# Designing a nanobody against a VOC family protein

The starting design is a 125-residue nanobody directed at a VOC family protein from Streptomyces, shown here as what may be a single domain.

Target: MLGDSRGSSGDSVDDIDRAVGELAARGVVFERYEAFDQDAKGIAREAPGPAIAWFKDPAGNIVSVLQPNGT

Starting nanobody: QVQLVESGGGSVQAGGSLRLSCAASGKTDLIRGMGWFRQAPGKEREGVAALRTSDGSTYYADSVKGRFTVSLDNAKNTVYLQMNSLKPEDTALYYCAASHYFSGKLPFKLPYEYWGQGTQVTVSA

The predicted pose of the binder on its target:
């Protein structure tokens, strides 16, 4: 029987600016897409979507880091 | 984080109709775009239809305009592709895909993160 407990995990984060900064400091390269409005860190913040950035995992898959609001 | 399950594929005679479904589960409130793609043997995957979830705007490949309709049932988190006047060239493996980001400029070139396993549509002459 699983409780509804939650540790910080996966690609959801409490503070995307901090998370992206920490990952970049570890050498993660965030993807930039020419048609998107992304800040210098690669974070897109277009409402009503979440703040989000993308990078590739070691296998080359696209993975996001996002800040869900209201949880 | 998000799972997509397609259904509704099958075989149909030319001129017939078929409706595909794509049920989304998981953290779906952050999905901003849904799309249908298809790939026939020996061909590149192509976008078919896309939908912006915030306002329901729809986008279609020229090859399917007037015949296919994409729609969203928000209560069920399910996107449909109604395919009418089917032709043998519509035969393909159809995929549902979802993205946290949407732009109407390039609706088939978004960073679609989530993909279903595909459902086969076969249209016989």
């Amino acid at each position: 029987m699983l409780g509804d407990s939650r540790g910080s995990s996966g690609d959801s984060v409490d503070d995307i600016d901090r998370a992206v900064g920490e990952l970049a400091a570890r050498g993660v390269v965030f993807e930039r897409y020419e048609a998107f409005d992304q800040d210098a860190k690669g974070i897109a913040r277009e409402a009503p979507g979440p703040a989000i950035a993308w990078f590739k995992d070691p296998a080359g898959n696209i993975v996001s880091v996002l800040q869900p609001n209201g949880t | 984080q998000v799972q997509l399950v397609e259904s509704g594929g099958g075989s149909v005679q030319a001129g017939g109709s078929l409706r595909l479904s794509c049920a989304a589960s998981g953290k779906t409130d952050l999905i901003r775009g849904m799309g249908w793609f298809r790939q026939a043997p020996g061909k590149e995957r192509e976008g078919v239809a896309a939908l912006r979830t915030s306002d329901g705007s729809t986008y279609y490949a020229d090859s399917v305009k007037g015949r296919f309709t994409v729609s969203l049932d928000n209560a069920k988190n399910t996107v449909y592709l109604q395919m009418n006047s089917l032709k043998p060239e519509d035969t393909a493996l159809y995929y549902c895909a979802a993205s946290h980001y949407f732009s109407g400029k390039l609706p088939f070139k978004l960073p679609y993160e989530y993909w279903g396993q595909g459902t086969q549509v076969t249209v016989s002459a």

Numbering is sequential along each chain and follows no antibody scheme. All structures and outcomes here come from computation, not from measured binding.

The nanobody binds mainly through CDR3. Its His100 lies against target Ile52 and Leu66, Tyr101 and Pro111 share target Phe36 and Trp54, and Glu113 hydrogen-bonds to target Ser64. From CDR1, Leu30 meets target Leu66 and Pro68, and Arg32 meets target Gly49.

Each variant is built on and compared with the baseline, the best design so far. Mutations are always in the nanobody, and carry forward only when a variant becomes the baseline.

## 1. E113T

Problem: What does E113T do in CDR3?

Solution: It is predicted to impair binding. Glu113 hydrogen-bonds to both the side chain and backbone of target Ser64, whereas the variant cannot be placed reliably. Threonine is probably too short to reach these partners.

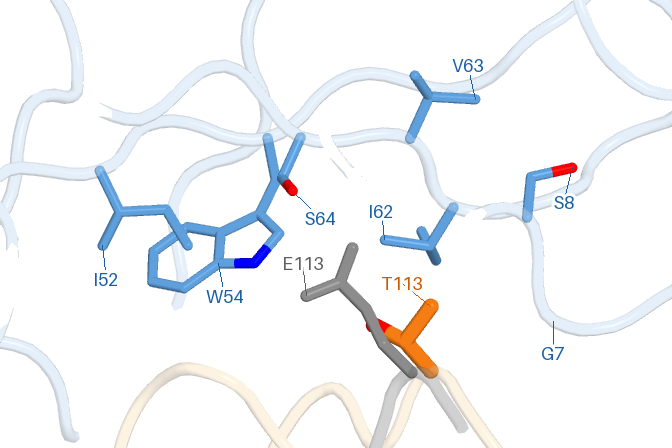
E113T near target Trp54, Ile62 and Ser64, with the old side chain gray, the new one orange and target residues blue, as in all close-ups. Throughout, dashed lines are the polar contacts of just the one model drawn; the text counts only contacts that most of the models share.

## 2. K27Q + E113H

Problem: How does K27Q + E113H compare?

Solution: The predicted effect is negative. Lys27 in CDR1 has no stable target contact, so suspicion falls on losing the bonds from Glu113 to target Ser64. Histidine lacks glutamate's flexible reach and negative charge, though the variant's uncertain pose prevents a firm explanation.

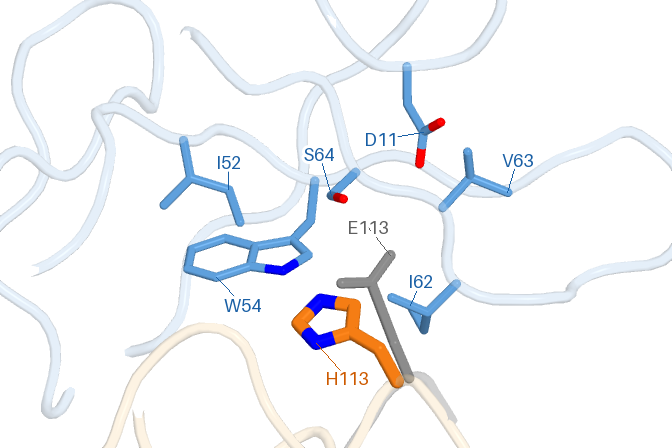
E113H near target Trp54, Ile62 and Ser64, overlaid on the baseline pose.

## 3. R32S + F102Y

Problem: What follows from R32S + F102Y, in CDR1 and CDR3?

Solution: The pair is predicted to be neutral. Arg32 rests on target Gly49, while serine only grazes Gly49 and Pro50. Residue 102 brushes target Glu46 with or without the added hydroxyl. Both positions appear peripheral.

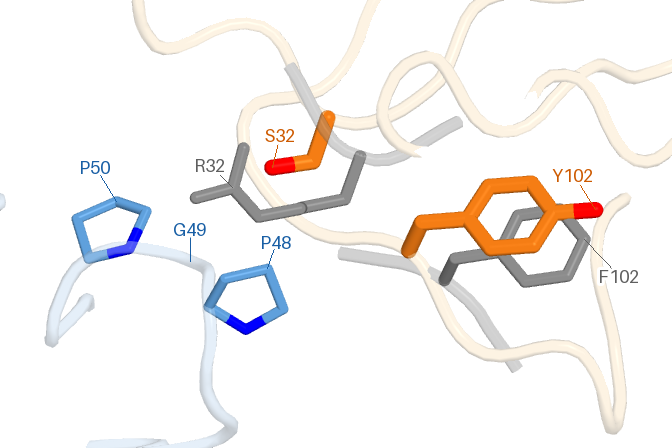
R32S + F102Y with target Pro48, Gly49 and Pro50.

## 4. S54T

Problem: Does S54T in CDR2 make a difference?

Solution: Predicted binding is essentially unchanged. Serine and threonine both skim target Pro48, so the extra methyl group seems to find little to bury.

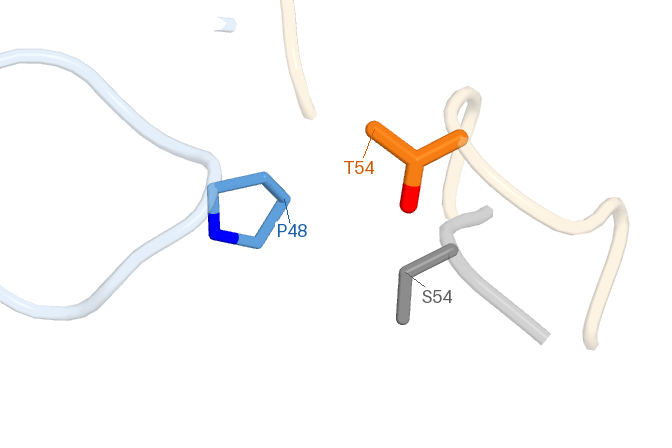
S54T beside target Pro48.

## 5. Y101S

Problem: What happens with Y101S in CDR3?

Solution: This mutation is predicted to improve binding, and the variant becomes the baseline. Tyr101 contacts target Phe36, Ala44, Glu46 and Trp54, with a hydrogen bond to Glu46. Serine keeps only Phe36 and Trp54, but the nanobody shifts. Its Ser103 now reaches target Phe36, Leu106 reaches Glu34 and Pro111 reaches Ile62. Meanwhile, nanobody Leu30 leaves target Pro68 and His100 leaves Ile52.

The bulky ring may have kept the rest of CDR3 from settling. A well-connected residue does not necessarily give the best overall fit.

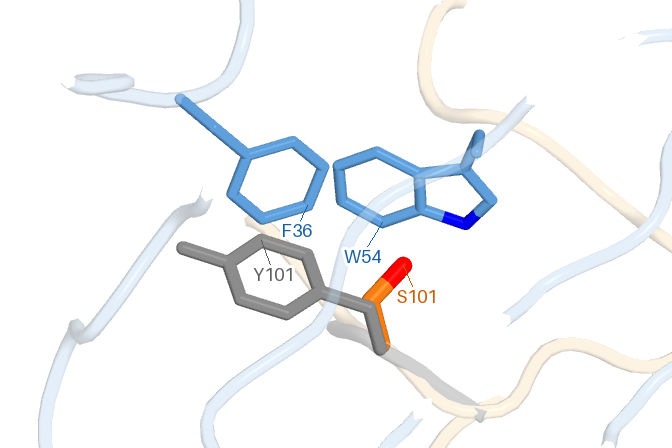
Y101S with target Phe36 and Trp54, the earlier binder overlaid on the variant's pose.

## 6. L30R + Y114N

Problem: How does L30R + Y114N fare?

Solution: It is predicted to diminish binding. Arg30 keeps leucine's contact with target Leu66 and adds Pro68. However, Tyr114 in CDR3 lies against target Ser9 and hydrogen-bonds to the Gly10 backbone, while asparagine makes no lasting contact. That loss, or a charge beside a nonpolar patch, may outweigh new hydrogen bonds from nanobody His100 to target Ser64 and from Ser103 to the Ala35 backbone.

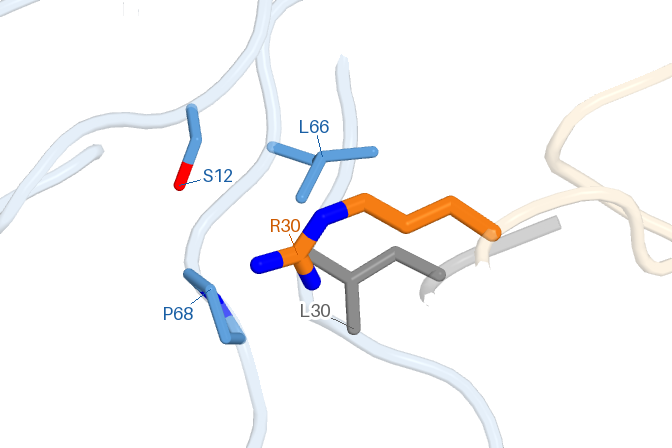
L30R with target Ser12, Leu66 and Pro68.

## 7. H100F + S101F

Problem: What is the effect of H100F + S101F?

Solution: The pair is predicted to be strongly deleterious. In the baseline, His100 meets target Leu66, and Ser101 meets Phe36 and Trp54. The variant has no dependable pose. Adjacent phenylalanines may crowd this surface, although neither can be blamed individually.

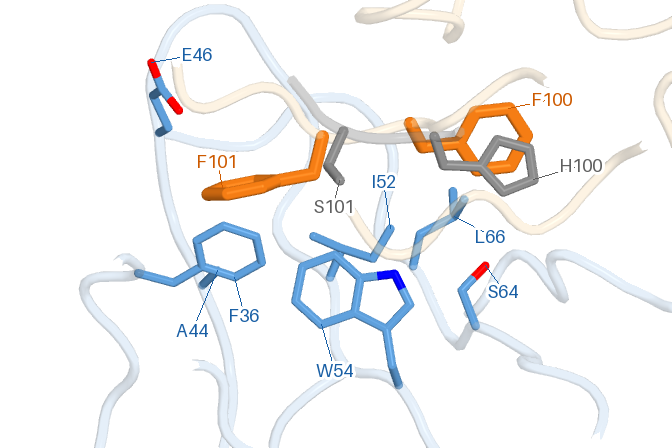
H100F + S101F with target Phe36, Ile52, Trp54 and Leu66.

## 8. L30Y + P111M

Problem: Where does L30Y + P111M lead?

Solution: The predicted effect is sharply negative. Leu30 contacts target Leu66, and Pro111 nestles among target Tyr33, Phe36, Trp54 and Ile62. After mutation, the binding mode is uncertain. Proline both fits against aromatic rings and stiffens a loop, and flexible methionine may not replace it. Tyr30 could also contribute.

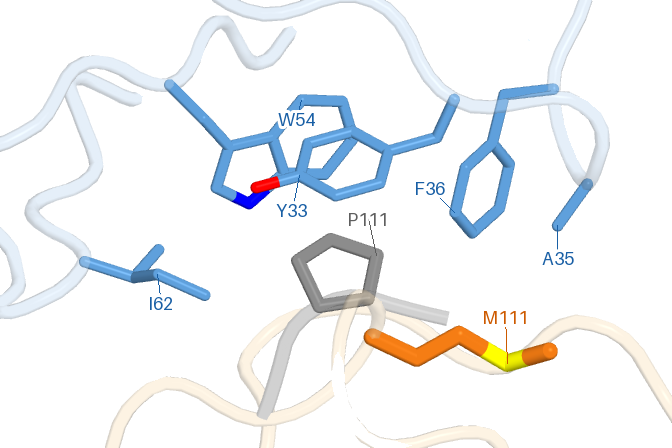
P111M among target Tyr33, Phe36, Trp54 and Ile62, overlaid on the baseline pose.

## 9. S101I + F102I

Problem: What does S101I + F102I change?

Solution: It is predicted to impair binding. Ile101 meets target Phe36 and Trp54 just as serine does, and residue 102 still only grazes Phe36. Nanobody Pro111 loses target Ile62. Glu113 gives up a hydrogen bond to target Trp54 while gaining Val63 and bonds to the Gly10 and Ser64 backbones. The loop seems to readjust, but these mixed changes do not identify the cause.

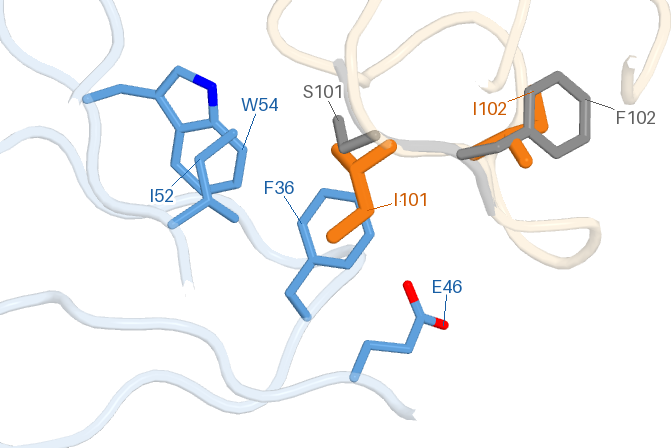
S101I + F102I with target Phe36, Ile52 and Trp54.

## 10. L30T

Problem: What does L30T do in CDR1?

Solution: This mutation is predicted to be deleterious. Leucine sits against target Leu66, which the shorter, more polar threonine hardly reaches. Nanobody His100 regains target Ile52, and Glu113 trades its Trp54 hydrogen bond for the Ser64 backbone. As a lone mutation, this suggests that leucine's nonpolar reach matters.

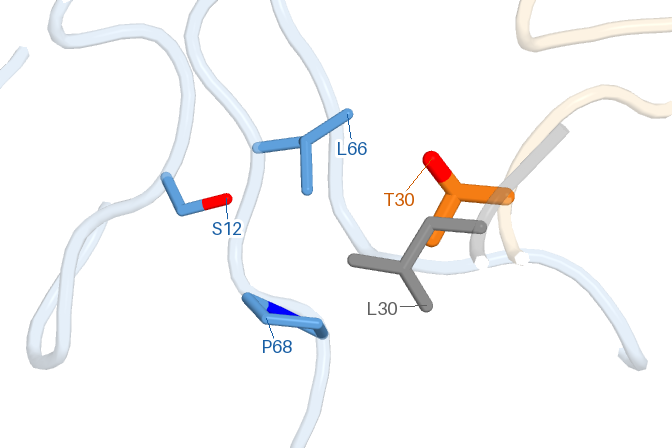
L30T with target Ser12, Leu66 and Pro68.

## 11. L30N + F102Y

Problem: How does L30N + F102Y perform?

Solution: The predicted effect is negative. Asn30 keeps only a faint contact with target Leu66, while residue 102 remains at the fringe of Phe36. Nanobody Pro111 loses target Ile62, and Glu113 loosens against Ser64 but bonds to Ser9. A polar amide plausibly suits Leu66 less well than leucine does.

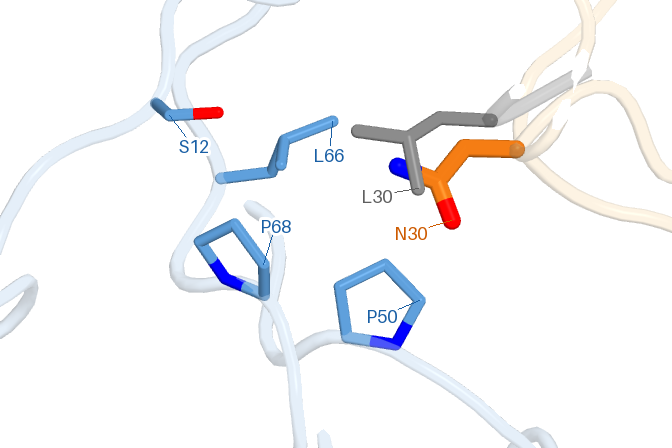
L30N with target Ser12, Pro50, Leu66 and Pro68.

## 12. L30I + F102N

Problem: What comes of L30I + F102N?

Solution: It is predicted to diminish binding greatly. Baseline Leu30 contacts target Leu66 and Phe102 brushes Phe36, but the variant cannot be positioned with confidence. These modest contacts do not explain so large a drop. Isoleucine's branching or the lost ring might alter loop shape.

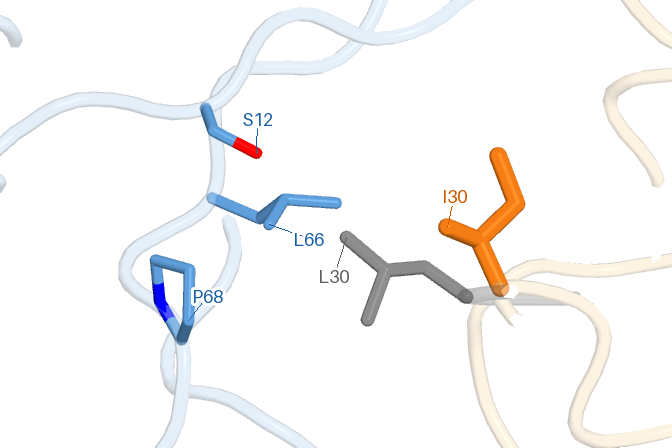
L30I with target Ser12, Leu66 and Pro68.

## 13. L30W + F102Y

Problem: How does binding respond to L30W + F102Y?

Solution: The pair is predicted to impair binding. Trp30 extends beyond target Leu66 to Ser12 and Pro68, while Tyr102 stays marginal. Nanobody His100 gains target Ile52 and Glu113 gains the Ser64 backbone, but Leu106 loses Ala35, Pro111 loses Ile62 and Glu113 loses its bond to Trp54. Broader contact in CDR1 may come at the expense of CDR3.

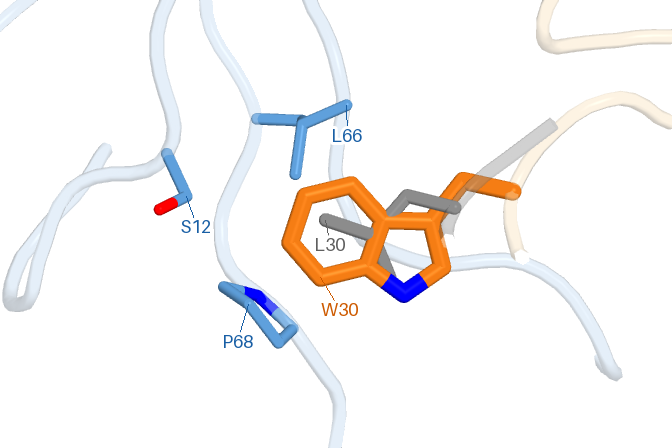
L30W with target Ser12, Leu66 and Pro68.

## 14. S103I + E113Y

Problem: What happens in CDR3 with S103I + E113Y?

Solution: The predicted effect is strongly negative. Ser103 fits against target Ala35 and Phe36. Glu113 contacts target Ile62 and hydrogen-bonds to Trp54 and Ser64, while its backbone bonds to Ser9. No reliable pose emerges for the variant. Disrupting this polar network is a likely cause, though isoleucine may also crowd the loop.

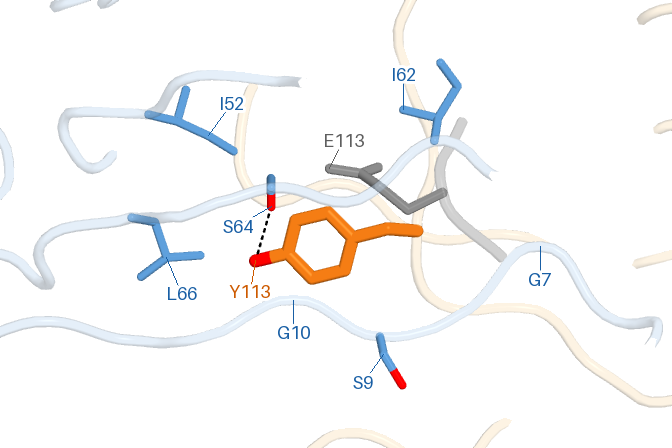
E113Y with target Ser9, Gly10, Ile62 and Ser64.

## 15. L106M + L110M

Problem: What is the outcome of L106M + L110M in CDR3?

Solution: The pair is predicted to boost binding, and this variant becomes the baseline. The methionines keep the leucines' partners: target Glu34 and Ala35 for residue 106, and Phe36 for residue 110. Nanobody Ser103 gains a hydrogen bond to the target Ala35 backbone, while Pro111 loses Ile62. Unbranched, flexible side chains may mold better to this target loop, but their separate contributions are unknown.

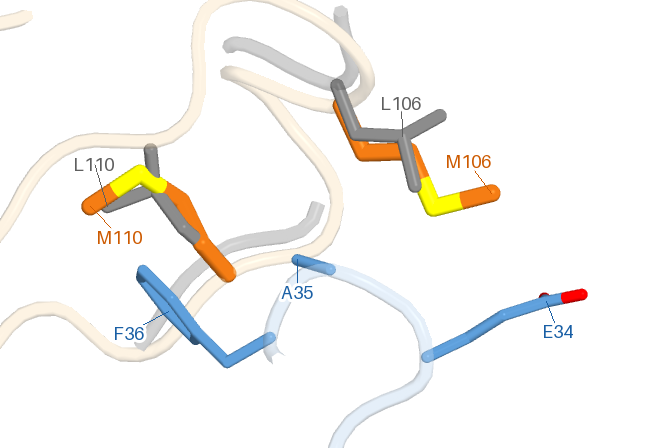
L106M + L110M with target Glu34, Ala35 and Phe36.

## 16. L30P + P111E

Problem: How does L30P + P111E turn out?

Solution: It is predicted to be highly deleterious. Leu30 contacts target Leu66, and Pro111 contacts Tyr33, Phe36 and Trp54, whereas the variant's placement is unresolved. Burying glutamate among aromatic rings would be costly, and proline at 30 could also distort CDR1.

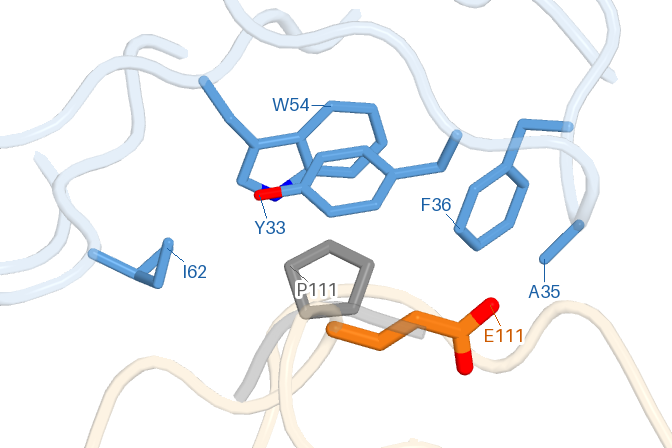
P111E among target Tyr33, Phe36 and Trp54, overlaid on the baseline pose.

## 17. R32Q + S101V

Problem: What does R32Q + S101V do?

Solution: It is predicted to improve binding, making this variant the baseline. Arg32 has no persistent contact by now, and glutamine only brushes target Pro48. Ser101 touches just target Phe36, while valine also reaches Ile52 and Trp54. Nanobody Ser103 loses its contact and hydrogen bond with target Ala35.

Valine plausibly fills the hydrophobic site without crowding it, although it is not tested alone. The larger isoleucine fared differently, with another partner mutation and baseline.

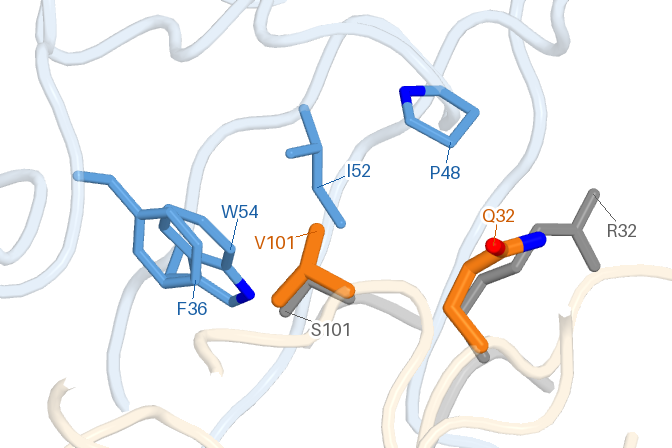
R32Q + S101V with target Phe36, Pro48, Ile52 and Trp54.

## The final design

The best design carries R32Q + Y101V + L106M + L110M. Its interface is confidently modelled, and it is predicted to bind far better than the start.

Final nanobody: QVQLVESGGGSVQAGGSLRLSCAASGKTDLIQGMGWFRQAPGKEREGVAALRTSDGSTYYADSVKGRFTVSLDNAKNTVYLQMNSLKPEDTALYYCAASHVFSGKMPFKMPYEYWGQGTQVTVSA

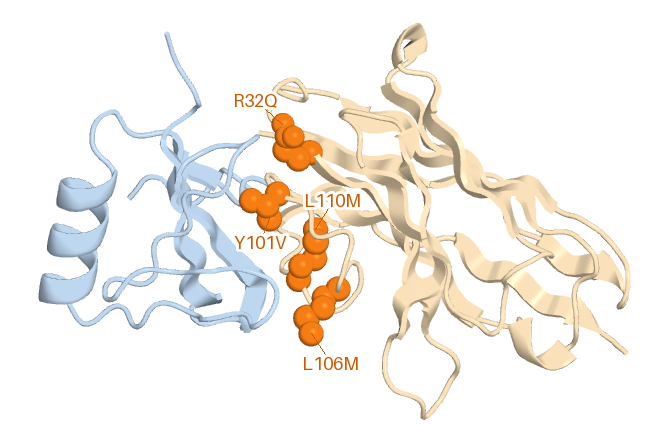
The final complex, with the target pale blue, the nanobody pale orange and side chains that differ from the start as orange spheres.

## What this target wants

The predictions favor compact side chains against the target's aromatic patch: nanobody Val101 on Phe36, Ile52 and Trp54, and Pro111 on Tyr33, Phe36 and Trp54. Along the target loop from Glu34 to Phe36, they favor flexible, nonpolar methionines at nanobody positions 106 and 110, with small Ser103 retained.

The target's strands and nearby Ser9 offer polar anchors. Nanobody Glu113 bonds to target Ser64 and Ser9, and Tyr114 to the Gly10 backbone. Nanobody His100 covers target Ile52 and Leu66, while Leu30 supplies a medium-sized hydrophobe by the Leu66 and Pro68 patch, ending up against Pro68.

The predictions argue against large rings at nanobody position 101 and against replacing Leu30, Pro111 or Glu113, though much of that evidence comes from paired mutations. Positions 32 and 54 appear more tolerant. Above all, they favor side chains that let CDR3 fit as a whole, since extra contacts at one position can cost others elsewhere.